# Side-chain swaps in a minibinder against a DUF721 domain-containing protein

The starting design is a 76-residue, three-helix minibinder modelled against a DUF721 domain-containing protein from Comamonadaceae.

Starting design: SNFSEEEVAMFFQFVGFVVAIFTGKIRARLAAEGESIKPGEFEEDKSLIARFEASEDFEERLRLVMRMLEIIKKYQ

Target: MHSRRHIAISLEQAAHTSPMLSSLVKQAQDANARLKCIAPLLPPGLRPHVQPGPLEGDVWCLIVKNSAAASKLRHLLPGLEAHLRNKGWNVNRIQIKILNASPWQSPM

Here is the predicted structure of the unmutated complex.
């Protein structure tokens, strides 16, 4: 009760009082929606290895864990870009970034 | 109107990718200009990351994220 209420209220409250945080919440929600939109077009073996990244202008970043996944995803990009545009997103290009672990993983 | 635990986790993961991408861009830009990151600034990032992973407190995790974003903003 205490912990759940604290967590939910704090994120929502922080977003309302911080323009930077509000923007990040909106960006995260948009990135997840874009991923859900293209997920049916991803091969099942590739799908779990693809994570949504940030949007910089009209270039959307997709995150993969290794170069093998990147190579497979790269062949799909024209179709994914066209699909997103058909659904109404402003996407000029999808850029692939390889990040091989949780970004919060300590290097200790 | 409340965020679920899953939504909070996805949010923090997304912000982690933002931090990783922008710190990588900053390092690449400085290296191309013949400059280097000042000693200690991204060592603080490692300390912040370790504290974030060890913390179960939402407010502490949020504060750590905001501090890392402030460091990134200084280099933009």
């Amino acid at each position: 009760m205490h912990s759940r209420r604290h967590i939910a209220i704090s994120l929502e409250q922080a977003a309302h009082t911080s323009p930077m945080l509000s923007s990040l919440v909106k960006q995260a929600q948009d990135a997840n929606a874009r991923l859900k939109c293209i997920a049916p077009l991803l091969p099942p073996g590739l799908r779990p290895h693809v994570q949504p990244g940030p949007l910089e202008g009209d270039v959307w970043c997709l995150i993969v864990k290794n170069s093998a996944a990147a190579s497979k995803l790269r062949h799909l990009l024209p179709g994914l870009e066209a699909h997103l545009r058909n659904k109404g997103w402003n996407v000029n290009r999808i850029q692939i970034k390889i990040l091989n672990a949780s970004p919060w993983q300590s290097p200790m | 109107s409340n965020f679920s635990e899953e939504e909070v986790a996805m949010f923090f993961q997304f912000v982690g990718f933002v931090v990783a991408i922008f710190t990588g861009k900053i390092r690449a830009r400085l290296a191309a200009e013949g400059e280097s990151i000042k000693p200690g600034e991204f060592e603080e990032d490692k300390s912040l990351i370790a504290r974030f992973e060890a913390s179960e407190d939402f407010e502490e995790r949020l504060r750590l994220v905001m501090r890392m974003l402030e460091i990134i903003k200084k280099y933009q």

Binder helix 1 lies across the target's helical residues L21 to N32 and reaches the strand residues Q51, P54, E56 and I63. Helix 2 meets target W104, while helix 3 covers target I7, L11, M20 and L21. All structures and outcomes here come from computation, not experiment.

## F17N

If F17N is made, the binder is predicted to bind about equally well. In helix 1, F17 rests against target Q51, I63 and L99. Asparagine keeps target I63, loses L99 and hydrogen-bonds to Q51, possibly an even trade. The starting design is retained.

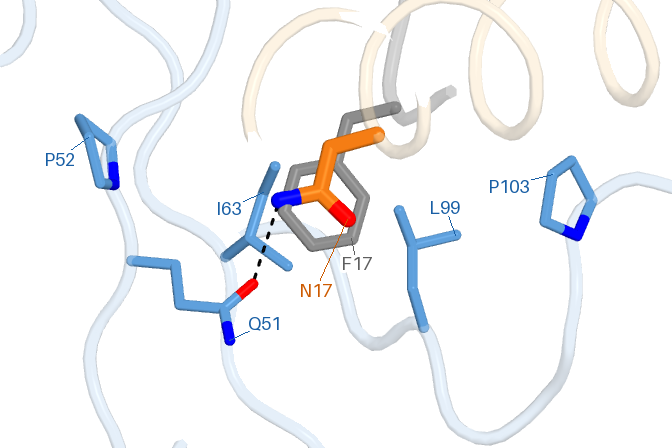
F17N, with the old side chain gray, the new one orange, and target residues including Q51, I63 and L99 blue. Only one of the repeated predictions is pictured each time, with dashes for its possible hydrogen bonds; the text counts only contacts that most of the models share.

## I49R

I49R is expected to strengthen the complex. Both side chains at this helix 2 position lie against target W104, so the contacts do not explain the gain, although arginine can interact favorably with an aromatic ring. The swap is carried forward.

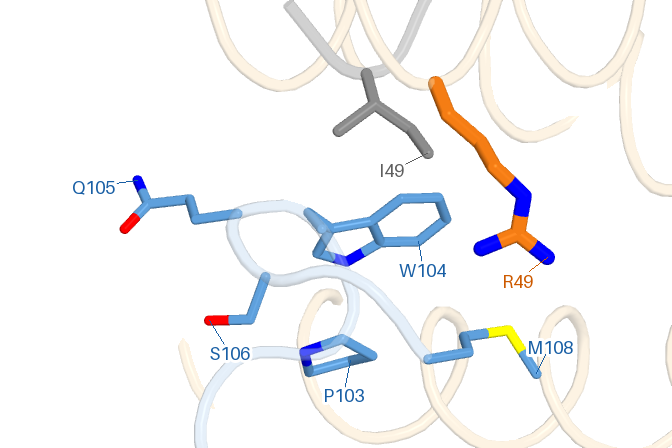
I49R beside target P103, W104 and Q105.

## F3Y, V19D and R49N

Together, F3Y, V19D and R49N leave a far weaker predicted binder. Beforehand, loop residue F3 touches target L11, E12 and V25, while V19 in helix 1 grazes target W104 and R49 leans on it. The variant cannot be placed reliably, so its contacts are unknown and no single swap can be blamed. None is kept.

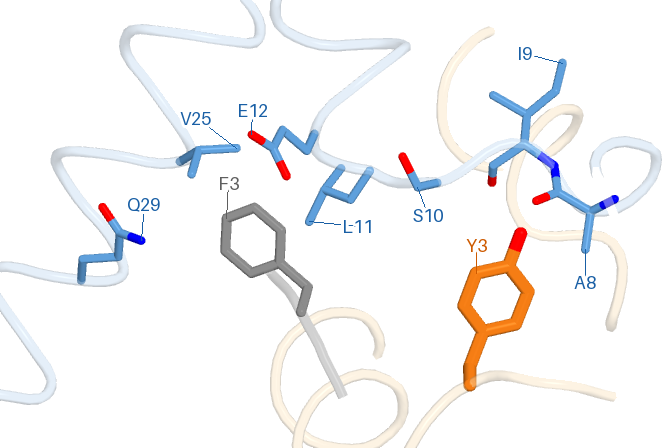
F3Y, laid onto the earlier design's pose, near target L11, E12 and V25.

## F11I, F22E and F58L

With F11I, F22E and F58L, the binder likely ranks above the best design so far. In helix 1, I11 keeps target L11 and V25 but releases L21 and L24. In helix 3, position 58 moves from target I9, S10 and L11 to I7. The pose shifts, and binder V15 reaches target L24.

Shedding bulky rings may let the helices settle better, even though binder E22 puts a negative charge near target E56. The individual effects cannot be separated, and all three swaps are carried forward.

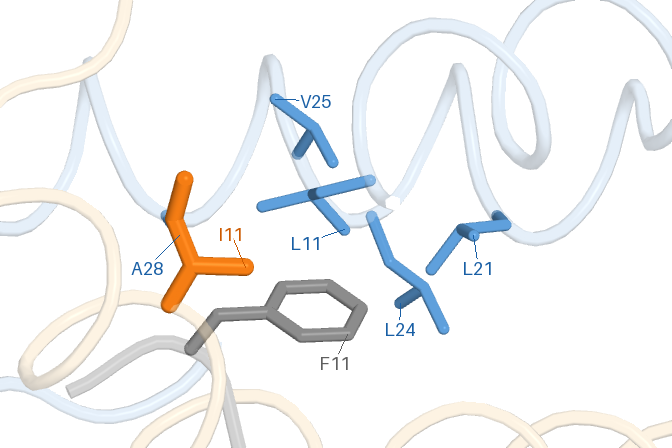
F11I among target L11, L21, L24 and V25.

## S1F

Variant S1F behaves as a poorer binder in the prediction and is dropped. Serine and phenylalanine alike only brush target E12 from the binder's N-terminal loop. Contacts appear elsewhere, with target R4 and H6, which leaves the decline unexplained.

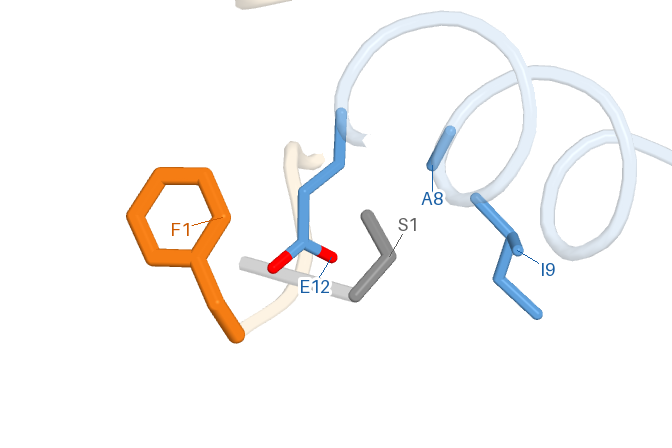
S1F near target A8, I9 and E12.

## R63E

If R63E is made, predicted binding stays about the same. Neither residue at this helix 3 position makes a lasting target contact, which probably explains why the charge reversal is tolerated. R63 is retained.

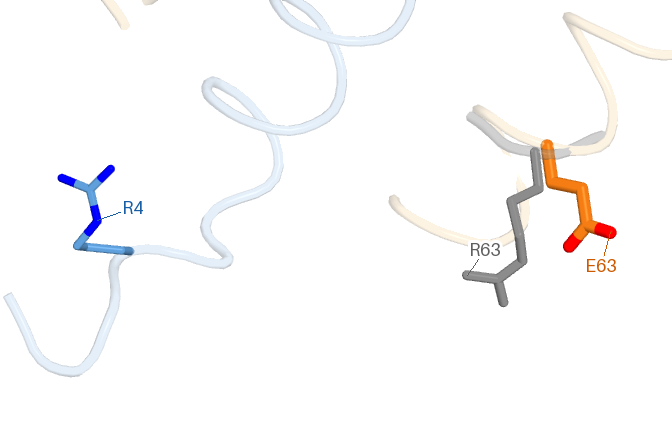
R63E shown with target R4.

## M66Q

M66Q is expected to leave the strength of the complex essentially unchanged. In helix 3, M66 contacts target L21, whereas glutamine only skims target A14. The methionine contact therefore seems dispensable by itself, but the swap is not adopted.

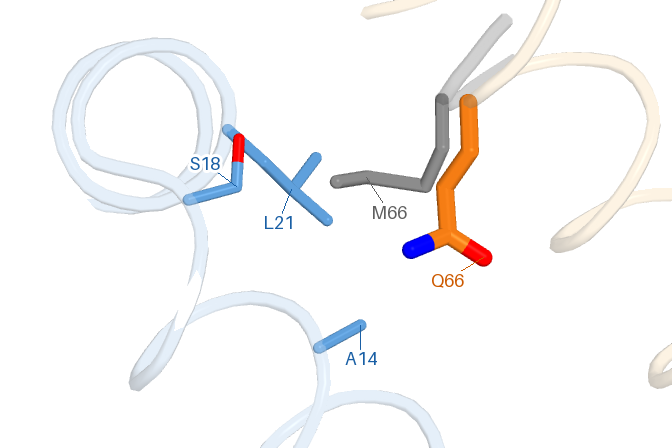
M66Q near target A14, S18 and L21.

## L69V

L69V leaves the design a weaker predicted binder. From helix 3, leucine spans target M20, L21 and L24, while the shorter valine reaches only M20. This nonpolar patch appears to need leucine's reach, and L69 stays.

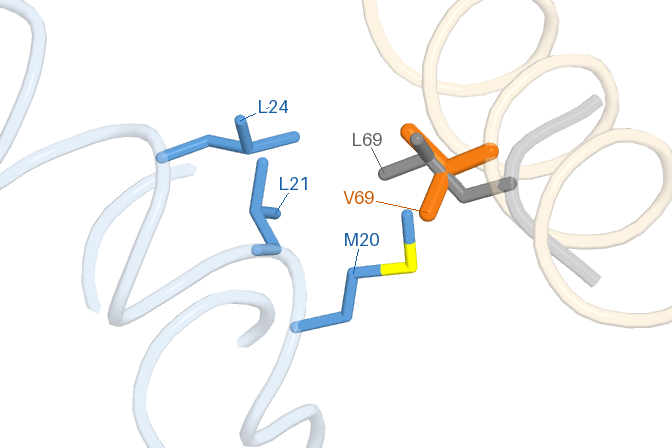
L69V facing target M20, L21 and L24.

## F17D

With F17D, the binder likely ranks alongside the best design so far. Aspartate stays against target I63 and L99 but loses Q51. As with asparagine, the result suggests that the ring adds little here. The swap is not carried forward.

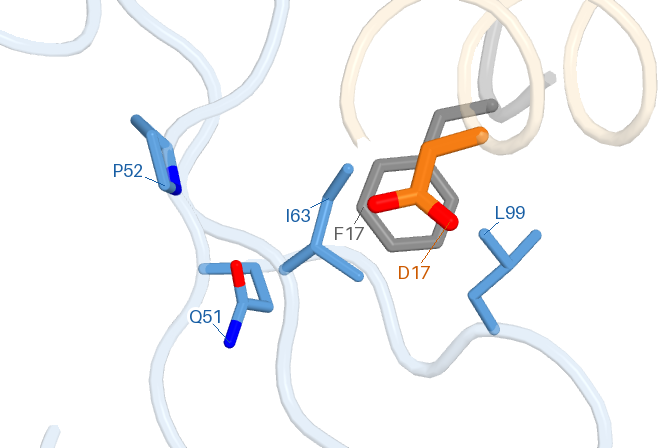
F17D beside target Q51, I63 and L99.

## F14V, V18L and K25H

The variant with F14V, V18L and K25H, all in helix 1, is modelled as a poorer binder. F14 bridges target Q27, A28 and A31 in a helix and G53 and P54 in a strand, whereas valine meets only A28 and P52. At position 18, leucine adds target Q27 to L24 and P54. Histidine gives up the salt bridge from K25 to target E56. Losing the ring or the charge could each be costly, and the set is dropped.

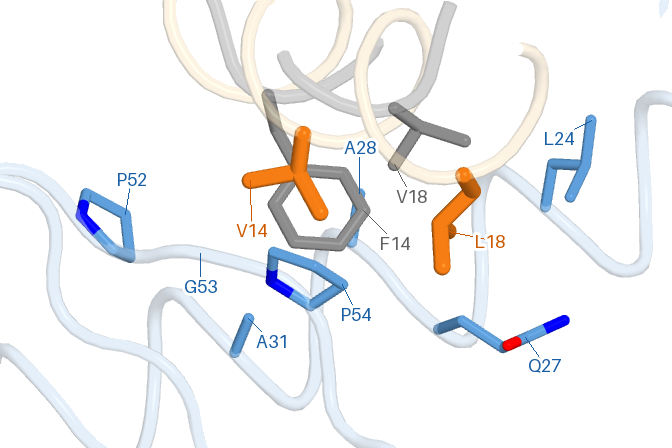
F14V and V18L among target L24, Q27, A28 and P54.

## L62N

If L62N is made, the binder is predicted to bind less well. In helix 3, L62 nestles among target I7, S10, L11 and A14. Asparagine keeps target L11 and A14 and hydrogen-bonds to the backbone of I9 and S10, but loses I7. Those bonds apparently do not repay the cost of burying a polar group, and L62 stays.

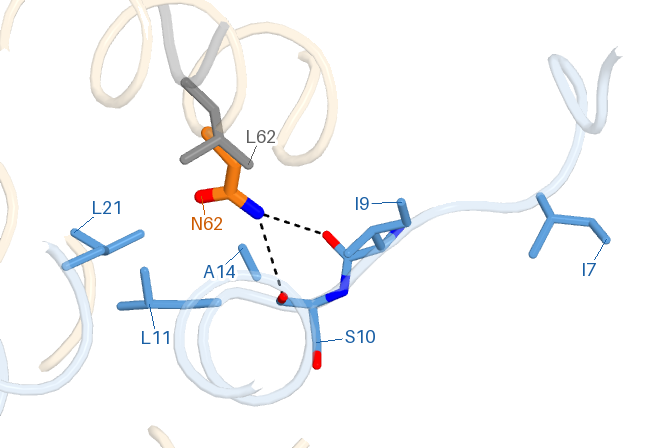
L62N among target I7, I9, S10, L11 and A14.

## V15F

V15F is expected to weaken the complex. In helix 1, valine touches target L24, and phenylalanine extends to target L11, L21 and V25 as well. Binder L69 meanwhile loses target L21, so the ring may crowd its neighbors despite its wider contact. V15 is retained.

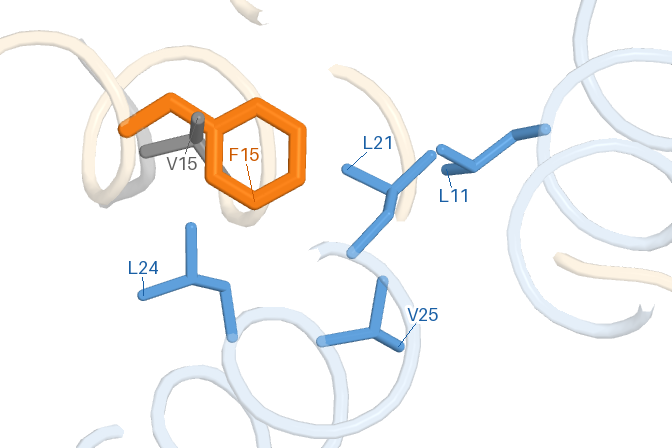
V15F facing target L11, L21, L24 and V25.

## K25Y, E53Y and M66A

K25Y, E53Y and M66A leave a weaker predicted binder and are dropped. Y25 replaces the salt bridge to target E56 with a hydrogen bond. In helix 2, Y53 gains target P103 where glutamate had no steady partner, and A66 loses target L21. Since M66Q gave up that contact without evident cost, the lost salt bridge is a plausible cause, though it is not isolated.

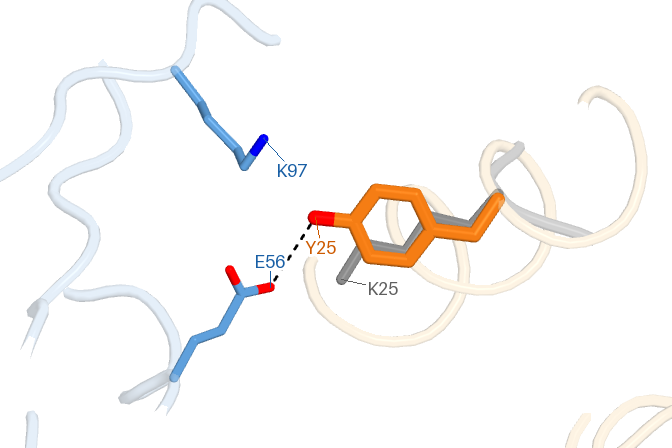
K25Y near target E56 and K97.

## D45L

With D45L, the binder likely ranks above the best design so far. In helix 2, aspartate has no stable target contact, and leucine only grazes target W104. However, binder V19 and A20 now also rest against that tryptophan. Replacing a charge with a nonpolar group may make the surroundings more hospitable to the ring. The swap is carried forward.

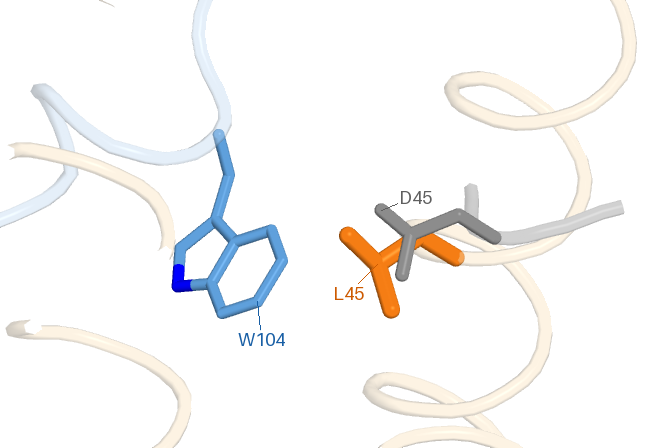
D45L beside target W104.

## A20M, R49S and E70D

The variant with A20M, R49S and E70D is modelled as roughly equivalent to the best design so far. Binder M20 reaches target P103 as well as W104, S49 still touches target W104, and position 70 in helix 3 remains without a steady contact. A gain from methionine could mask a loss from removing arginine, but this is untested. None is adopted.

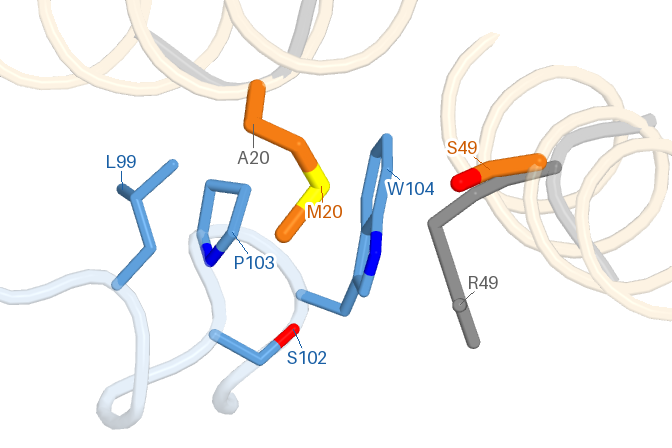
A20M and R49S near target P103 and W104.

## F3L, E7R and I11Y

If F3L, E7R and I11Y are made, the binder is predicted to bind far worse. L3 loses the phenylalanine's hold on target L11, E12 and V25. Position 7 in helix 1 trades a faint contact with target Q29 for one with E12. Y11 adds target A28 and a hydrogen bond to Q29. A detached loop or excess bulk at position 11 could be responsible, and the set is dropped.

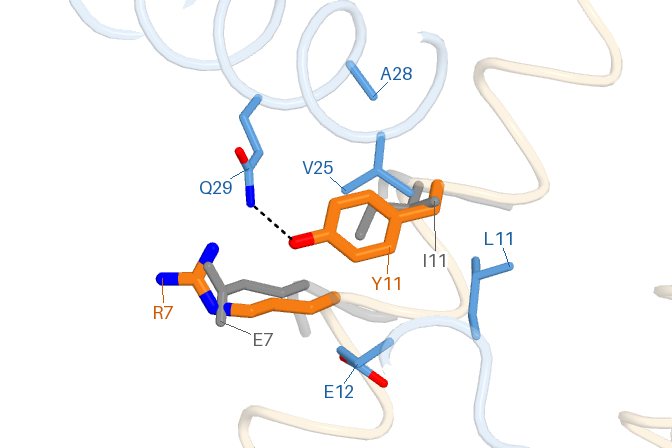
I11Y and E7R near target L11, E12, V25 and Q29.

## F17D in the D45L background

F17D, now with L45 present, is expected to leave the complex about as strong. Aspartate again keeps target I63 and L99 and loses Q51. Binder F14, A20 and I21 pick up nearby contacts, which may compensate. F17 is retained.

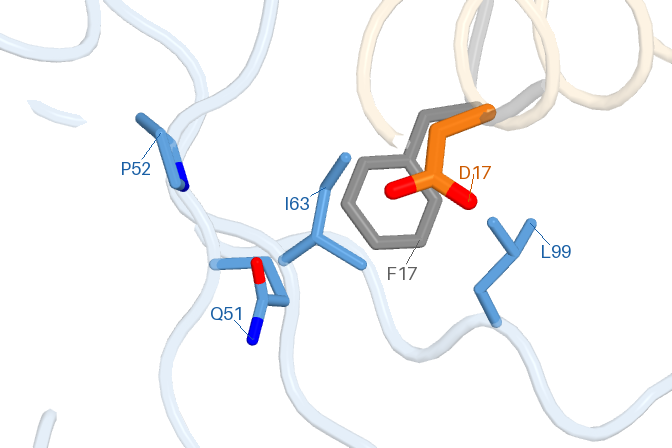
F17D with target Q51, P52, I63 and L99.

## F14L, M66S and L69I

F14L, M66S and L69I leave a much weaker predicted binder. L14 loses target A31, S66 loses target L21, and I69 keeps target M20 but not L24. Thinning the nonpolar contact on helices 1 and 3 at once may have a cumulative cost, consistent with the earlier variants at positions 14 and 69. None is kept.

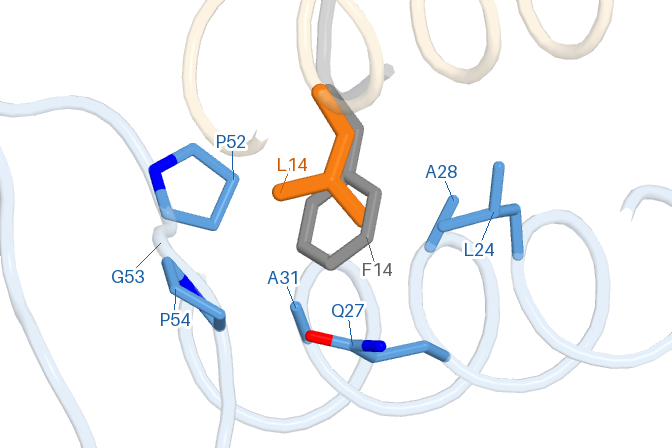
F14L among target Q27, A28, A31, G53 and P54.

## L62M

With L62M, the binder likely ranks level with the best design so far. Methionine preserves contact with target I7, S10 and L11, though not A14. Set against L62N, this suggests that nonpolar character matters more here than exact shape. L62 is retained.

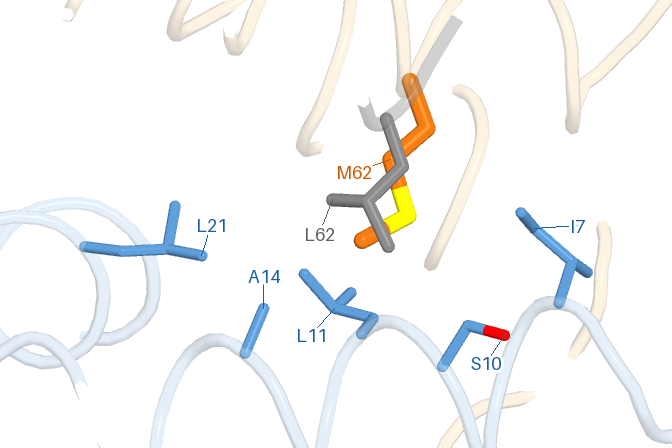
L62M among target I7, S10, L11 and A14.

## The final design and what the target favors

The best design overall carries F11I, F22E, D45L, I49R and F58L. It ranks far above the start as a predicted binder, and its interface is modelled with confidence.

Final design: SNFSEEEVAMIFQFVGFVVAIETGKIRARLAAEGESIKPGEFEELKSLRARFEASEDLEERLRLVMRMLEIIKKYQ

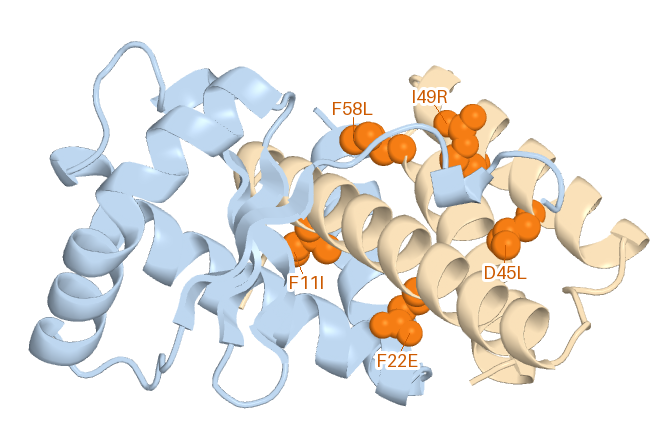
The final complex, with the target pale blue, the binder pale orange and side chains that differ from the start as orange spheres.

The predictions favor nonpolar side chains sized to fit the target's helices. Single swaps support leucine or methionine at binder position 62, leucine at 69 against target M20 and L24, and a compact valine at 15. Around target W104, they favor leucine over aspartate at 45 and arginine over isoleucine at 49.

Combined swaps suggest, less firmly, keeping aromatic rings at binder positions 3 and 14 and lysine at 25 opposite target E56. Binder I11, E22 and L58 are supported only as a group, while positions 17, 63 and 66 tolerate the polar swaps tried there singly.

The predictions argue against phenylalanine at binder positions 1 and 15, a shorter side chain at 69, a small polar one at 62, and trimming several nonpolar contacts at once.